The target was a nucleotidyltransferase domain-containing protein from Thermosulfurimonas. The site of interest lay where helices, beta strands and a short loop come together, on a surface that mixes hydrophobic and charged side chains.

Target sequence: MVAPREIQNVEDLREFLRRFVLGRRVRIYLFGSRARGDSTETSDVDLALEGPPEEVRRLLVELSEICEESCLPQKVDLVDLNLVEESFRQRVRKEGILWAP

The binder was a nanobody (VHH) of 120 residues, with three binding loops, CDR1 to CDR3, carried on a framework.

Starting sequence: QVQLQESGGGLVQAGGSLRLSCAASGSFTKVYNWGWYRQAPGKQRELVAHSEDDGSTEYADSVKGRFTISRDNAKNTVYLQMNSLKPEDTAVYYCNAAIELKSGPSVFYWGQGTQVTVSS

Computed backbone of the complex, before any changes:
Amino acid sequence: MVAPREIQNVEDLREFLRRFVLGRRVRIYLFGSRARGDSTETSDVDLALEGPPEEVRRLLVELSEICEESCLPQKVDLVDLNLVEESFRQRVRKEGILWAP
Amino acid sequence: QVQLQESGGGLVQAGGSLRLSCAASGSFTKVYNWGWYRQAPGKQRELVAHSEDDGSTEYADSVKGRFTISRDNAKNTVYLQMNSLKPEDTAVYYCNAAIELKSGPSVFYWGQGTQVTVSS
């Protein structure tokens, strides 16, 4: 698995995430300004995780730690789709970009 | 801007007790599911205790019977009562929560961490 310091940009993060969720029942969506196409280079990376509640909780902890140890200049916001209103969940599914798997 | 801030850490002798607090501040409407995690040097963060919005709780096996998670929703604060502390409990303790923003989704937040050191 790629060492966290090798994650230096948004594209590195996307590639890492595809491998990170292999064999797991979790999907990761990009949402927010980057998904809408109105972001800048410095915009946050908004990620939403969908899957069984305990597994999502565990992966959020793991991802948070990896992002903190990475060389990403952007802030990564992590959202548990089990803990949002249904309307927001549907918006992510409709407007988000599936990044992993 | 939303923040979580832990307090109550420190140095304590084995067998002693500490109470950790974590308060949410900033512009938000609701805090869901509080958690406490810890990280010892060279290890990954591990679950200590979790309190779901419906009142259910979960504890790591290593702390069951010794630690108690509780919450005060009016103060947007979660607590961790730690009794019968052991040197193995030495770690940085982090709180987390999913926090519903006033005009956005519930976003997952961590506190900055508070050091707990248990001497033998």

Residues are numbered sequentially along each chain, not by an antibody scheme. All structures and effects described here were computed, and none was measured in an experiment. The starting nanobody could not be placed on the target with any confidence. Each mutant was built on the best design so far and compared with it.

## Mutant 1: E52S/V107R

The first mutant combined E52S in CDR2 with V107R in CDR3, and predicted binding was weaker. An acid gave way to a small polar residue, and a compact hydrophobic side chain to a long, positive one. Neither design had a reliable position on the target, so contacts could not explain the difference.

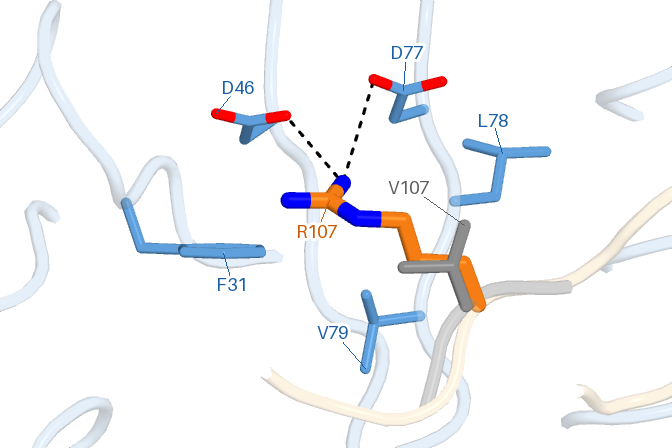
V107R near target F31, D46, D77, L78 and V79, with the old side chain in gray, the new one in orange and target residues in blue. Throughout, dashed lines are the polar contacts of just the one model drawn; some don't hold up in repeat predictions, and the text doesn't count them.

## Mutant 2: P105F/S106I

P105F/S106I, at adjacent positions in CDR3, also weakened predicted binding. Both substitutions added hydrophobic bulk, but the nanobody's placement remained uncertain. Greasy side chains generally help only when a loop can present them to a matching surface, and nothing suggested that this happened here.

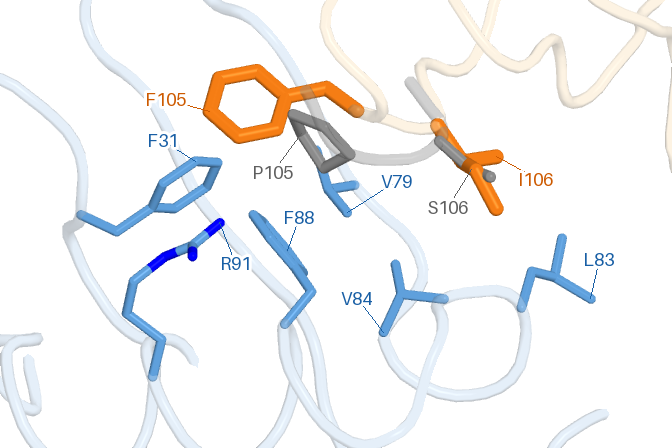
P105F and S106I with target F31, V79, L83, V84, F88 and R91.

## Mutant 3: N96L/F108L

With N96L/F108L, predicted binding was again weaker than at the start. Leucine replaced a polar amide near one end of CDR3 and an aromatic ring near the other. There was still no trustworthy interface to interpret, and the starting sequence was retained.

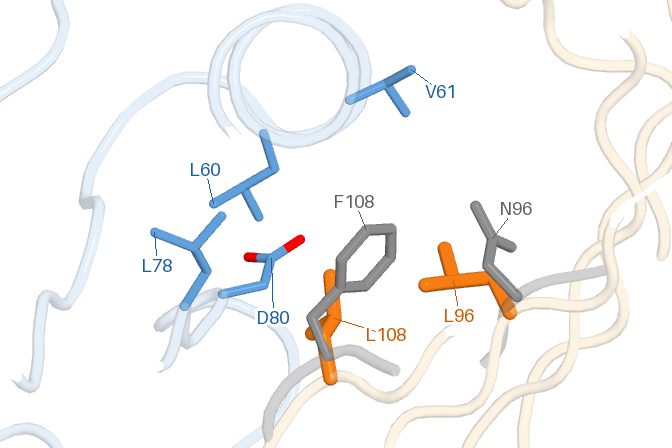
N96L and F108L with target L60, V61, L78 and D80.

## Mutant 4: E100Q/S106P

Two more CDR3 substitutions, E100Q/S106P, made predicted binding much stronger. For the first time, the nanobody settled into a well-defined position. Its new P106 lightly brushed target L78, V79, L83 and V84, while the neighboring P105 rested against target F31, V79 and F88. Binder Q100 made no consistent contact.

Proline restricts the backbone, so two in a row may have held CDR3 in a shape suited to this hydrophobic patch. Removing a negative charge could also have helped near an acid-rich site. Neither substitution was tried alone, and both were carried forward.

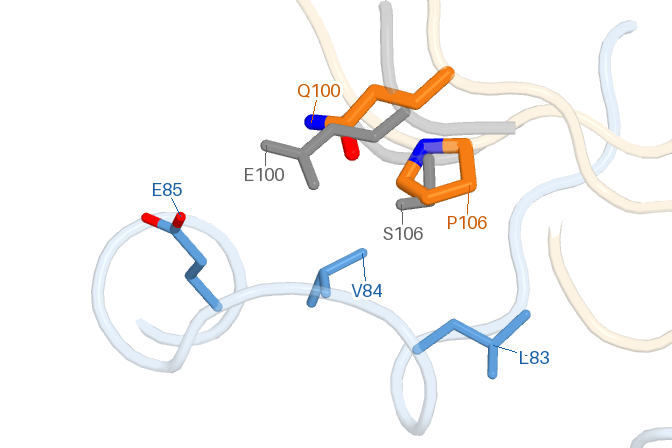
E100Q and S106P with target L83, V84 and E85.

## Mutant 5: P105K/P106I

Replacing both CDR3 prolines, through P105K/P106I, left predicted binding far weaker. The nanobody no longer had a dependable placement. Lysine brought a charge to a position that had faced target F31, V79 and F88, and isoleucine lifted the backbone restraint next door. Either change could have done the damage.

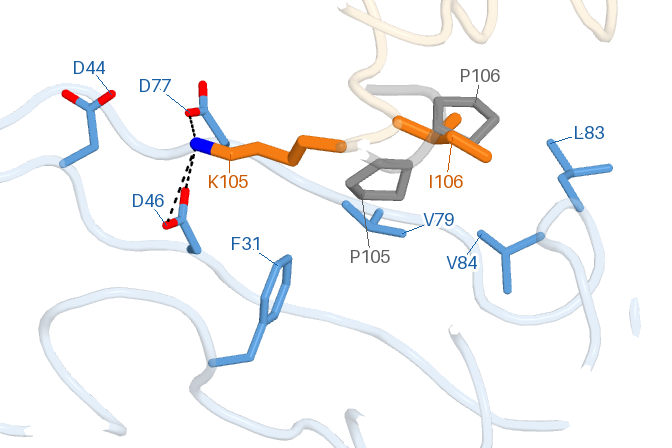
P105K and P106I with target F31, D44, D46, D77, V79, L83 and V84.

## Mutant 6: P105A

The single substitution P105A gave weaker predicted binding. Alanine still sat against target V79 and F88, but it did not reach F31 as proline had. The proline ring probably contributed by covering more of this partly aromatic patch, and perhaps by stiffening CDR3 as well.

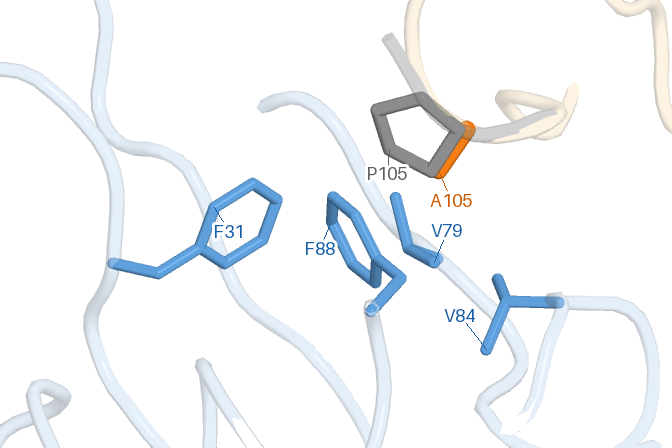
P105A with target F31, V79, V84 and F88.

## Mutant 7: Y32M/Y109Q

Y32M in CDR1 was paired with Y109Q in CDR3, and predicted binding weakened. The flexible methionine lay more closely against target L83 than tyrosine had, while binder position 109 had no regular partner before or after. Elsewhere, binder V107 lost its contact with target D77. A local gain in CDR1 may thus have been outweighed by a shift in CDR3.

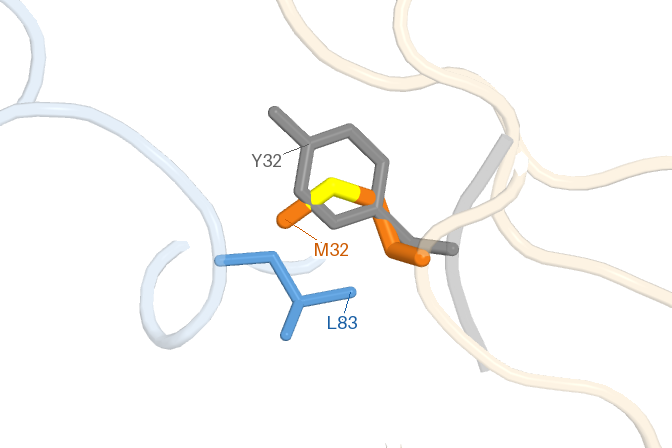
Y32M beside target L83.

## Mutant 8: A98D

A98D, early in CDR3, strengthened predicted binding. Alanine had only grazed target L83. Aspartate made fuller contact with that leucine and formed a salt bridge, a close pairing of opposite charges, with target R57. These gains apparently more than paid for a lost contact between binder F108 and target L78. The substitution joined E100Q/S106P in the best design so far.

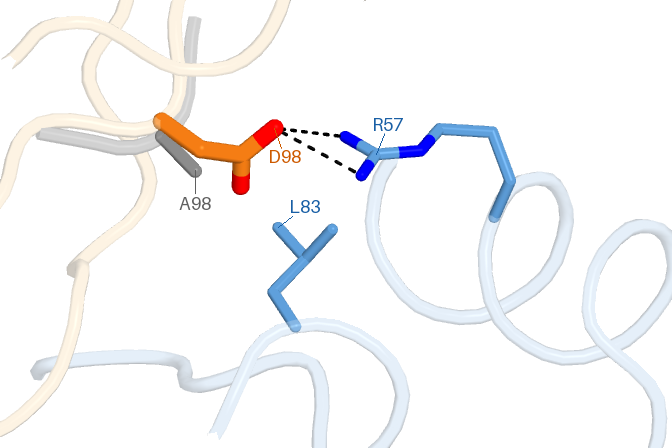
A98D with target R57 and L83.

## Mutant 9: Y32P

Predicted binding was essentially unchanged by Y32P in CDR1. Proline gave up the tyrosine's faint contact with target L83, but binder N33 now leaned on that leucine more firmly. One neighbor may simply have compensated for the other. With no clear advantage, the substitution was not kept.

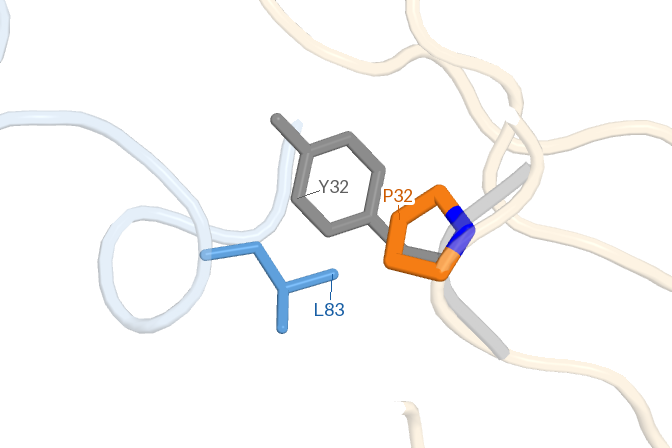
Y32P beside target L83.

## Mutant 10: N33D/V107T

Combining N33D in CDR1 with V107T in CDR3 made predicted binding much weaker. Beforehand, binder N33 had skimmed target R57 and L83, and binder V107 had rested on target D77. Afterward, the complex could not be modelled with confidence. One substitution added a charge and the other a hydroxyl group, and this mutant alone could not separate their effects.

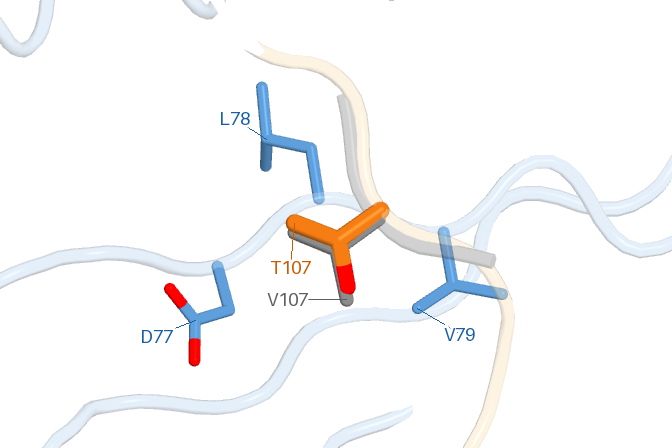
V107T, with the mutant laid onto the earlier design's pose, near target D77, L78 and V79.

## Mutant 11: K30R

K30R made no appreciable difference to predicted binding. The swap preserved the positive charge at this CDR1 position, and neither lysine nor arginine engaged the target consistently. A conservative change away from the interface often does little, and the design kept its lysine.

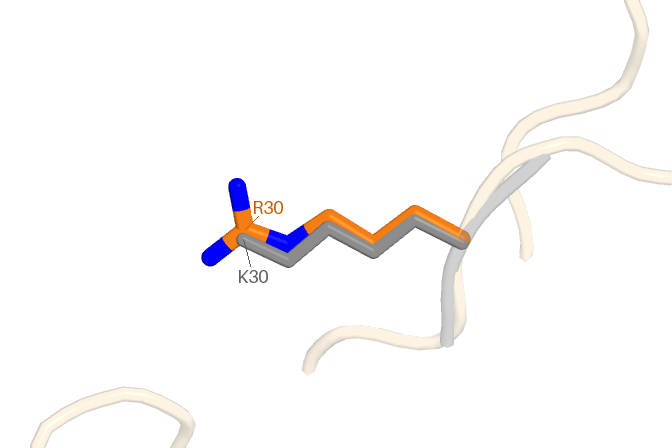
K30R, with no target residue close enough to be drawn.

## Mutant 12: K30R/V107T

When K30R was joined by V107T, predicted binding became far weaker. Since K30R alone had been neutral, V107T was the likely cause, and it may also have accounted for mutant 10.

The contacts did not explain the loss: threonine still lay against target D77, and binder P106 even drew closer to target L83. Threonine has nearly the shape of valine but replaces a methyl group with a hydroxyl, which can be costly to bury without a hydrogen-bond partner.

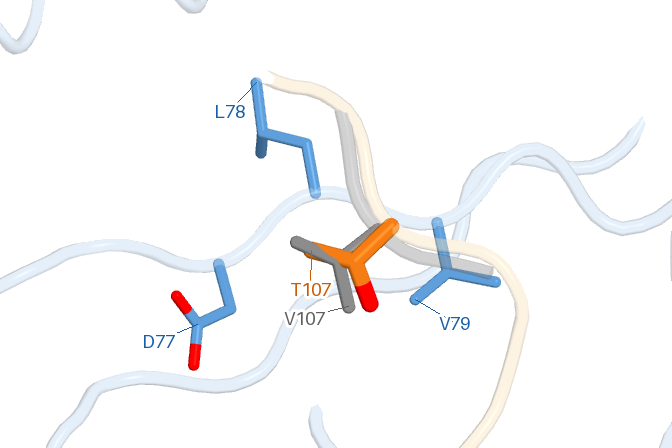
V107T with target D77, L78 and V79.

## Mutant 13: F28I/N33D

The CDR1 pair F28I/N33D produced stronger predicted binding. Binder position 28 made no lasting contact as either residue. At position 33, the asparagine's glancing contacts gave way to a salt bridge with target R57 and closer packing against target L83. That arginine now had two binder aspartates as partners, D33 and D98.

The contacts made N33D the more plausible contributor, although an indirect effect of F28I could not be excluded. Both were carried forward. N33D had also been part of mutant 10, a reminder that a poor combination need not condemn each of its parts.

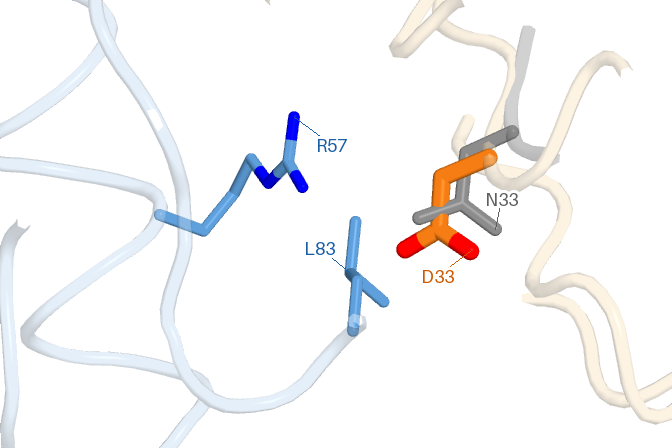
N33D with target R57 and L83.

## Mutant 14: P106Y

P106Y in CDR3 weakened predicted binding sharply. Proline had lightly touched four target residues, L78, V79, L83 and V84, whereas tyrosine pressed on L83 alone. Binder W110 gained contact with target S64, but binder D33 came away from L83, and binder P105 from target F31. The larger ring, or the freer backbone, seemed to have unsettled the surrounding contacts.

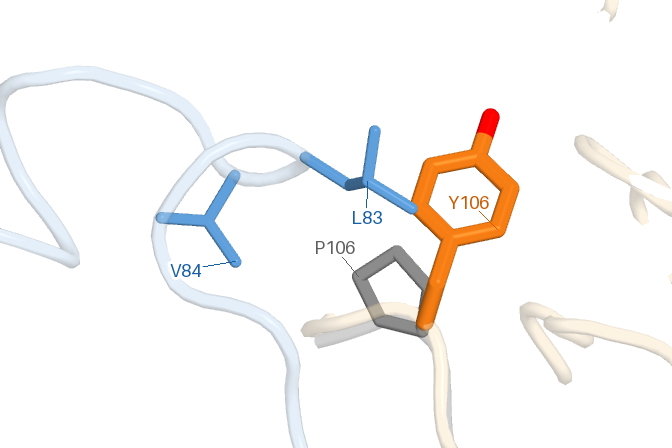
P106Y with target L83 and V84.

## Mutant 15: P106E

Glutamate at the same position, P106E, also gave much weaker predicted binding, and this time the nanobody's placement became uncertain. A negative charge was probably a poor match for hydrophobic surroundings close to target D80. Every design with something other than proline here had fared badly by comparison, suggesting that its shape mattered more than its light contacts implied.

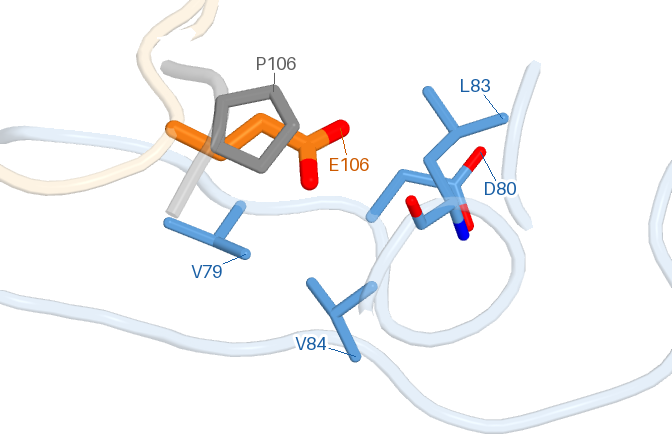
P106E, with the mutant laid onto the earlier design's pose, near target V79, D80, L83 and V84.

## Mutant 16: D33G/N96Y

Predicted binding was far weaker with D33G/N96Y, which altered CDR1 and CDR3. Glycine lost the aspartate's contacts with target R57 and L83, while tyrosine reached target R57 and V61 from a previously unengaged position.

Much of the interface rearranged. Target R57 lost its bridge to binder D98, paired with binder E52 and E58 instead, and touched binder L47. Binder P105 and W110 lost their contacts with target F31 and V61, respectively. The new salt bridges evidently did not make up for the old arrangement, though the blame could not be divided between the substitutions.

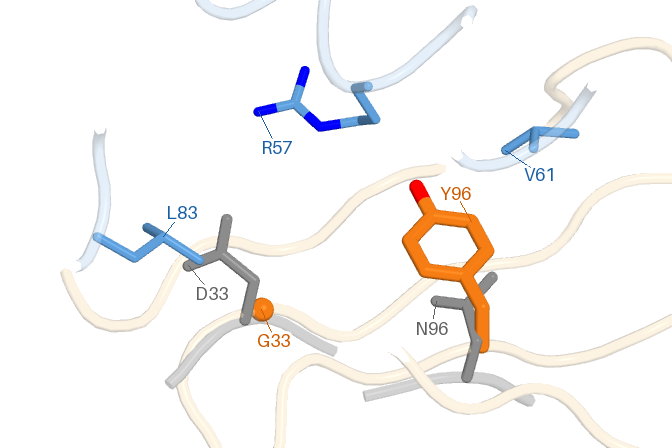
D33G and N96Y with target R57, V61 and L83.

## Mutant 17: D33P/P105Y

D33P/P105Y, again spanning CDR1 and CDR3, greatly weakened predicted binding. Proline at binder position 33 stayed against target L83 but had no charge to offer target R57. Tyrosine at 105 retained contact with target F31, V79 and F88, and binder P106 sat more snugly on target L83 and V84. With so much packing preserved, the missing salt bridge was a plausible cause, although moving a proline into or out of either loop could also have hurt.

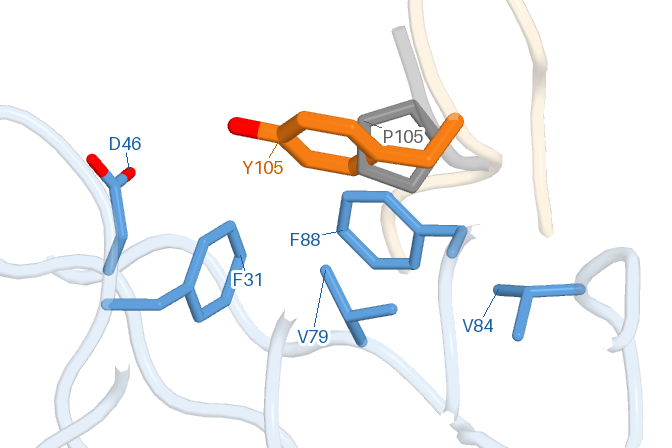
P105Y with target F31, D46, V79, V84 and F88.

## Mutant 18: D98E

D98E lengthened a CDR3 side chain by one methylene group, and predicted binding was much weaker. Glutamate still touched target L83, but it lost the salt bridge to target R57 and lay near the like-charged target D80. Binder D33 also lost its hold on R57 and L83, while binder E58 picked up the arginine. The extra reach appeared to have turned an attraction into a repulsion, so keeping the charge was not enough.

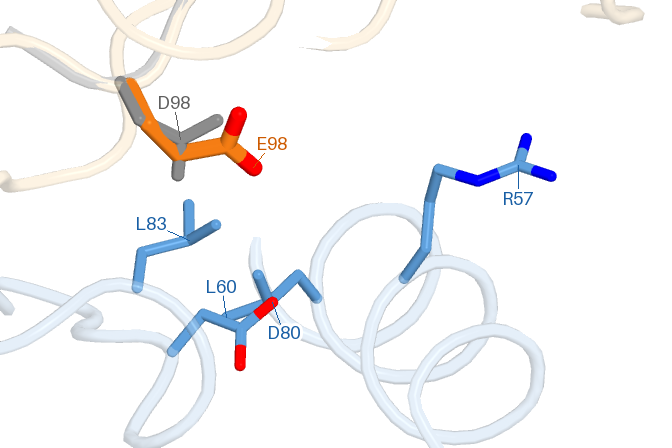
D98E with target R57, L60, D80 and L83.

## Mutant 19: P105L/V107G

In CDR3, P105L/V107G led to far weaker predicted binding. Of the proline's three target partners, leucine kept only a slight touch on F88. Glycine lost the valine's contact with target D77 and merely brushed target L78 and V79.

Farther away, target R57 traded binder D33 and D98 for E52 and E58, binder D98 approached target D80, and binder F108 left target S64. Removing a rigid ring and a branched side chain together probably loosened the loop and let the interface slip.

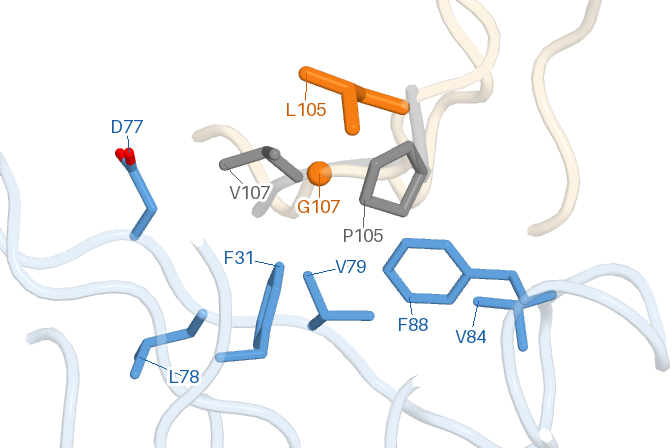
P105L and V107G with target F31, D77, L78, V79, V84 and F88.

## The final design

The best design overall was mutant 13, which carried F28I/N33D/A98D/E100Q/S106P. Its predicted binding was much stronger than that of the starting nanobody, and its interface was modelled with confidence.

Final sequence: QVQLQESGGGLVQAGGSLRLSCAASGSITKVYDWGWYRQAPGKQRELVAHSEDDGSTEYADSVKGRFTISRDNAKNTVYLQMNSLKPEDTAVYYCNADIQLKSGPPVFYWGQGTQVTVSS

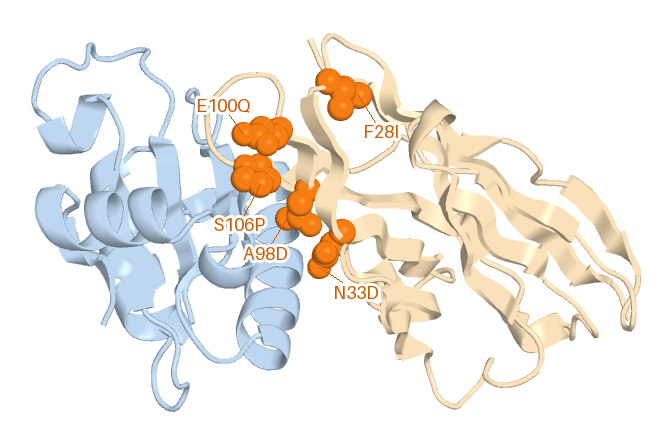
The final complex, with the target in pale blue, the binder in pale orange and side chains that differ from the start as orange spheres.

Unchanged residues supplied much of the interface. Binder F108 lay against target L60, V61 and S64, and its backbone hydrogen-bonded to that of target L78. From the framework, Y37 and W110 met target V61, W110 hydrogen-bonded to target S64, and R45 formed a salt bridge with target E65. Binder Y32 and H50 rested on target L83 and R57, respectively.

## What this target wants from a binder

The predictions favored a stiff, compact, hydrophobic stretch of CDR3: proline at 105 against target F31, V79 and F88, a second proline at 106, and valine at 107 against target D77. They also favored short acidic side chains at binder positions 33 and 98, both pairing with target R57 beside L83. Binder aromatics at 37, 108 and 110 covered the helix around target V61, though none was tested on its own.

The changes to avoid, according to the predictions, were replacing either proline, putting a polar residue or glycine at 107, removing the acid at 33, and lengthening the acid at 98 toward target D80. Extra contacts did not strengthen predicted binding when they came at the expense of this arrangement.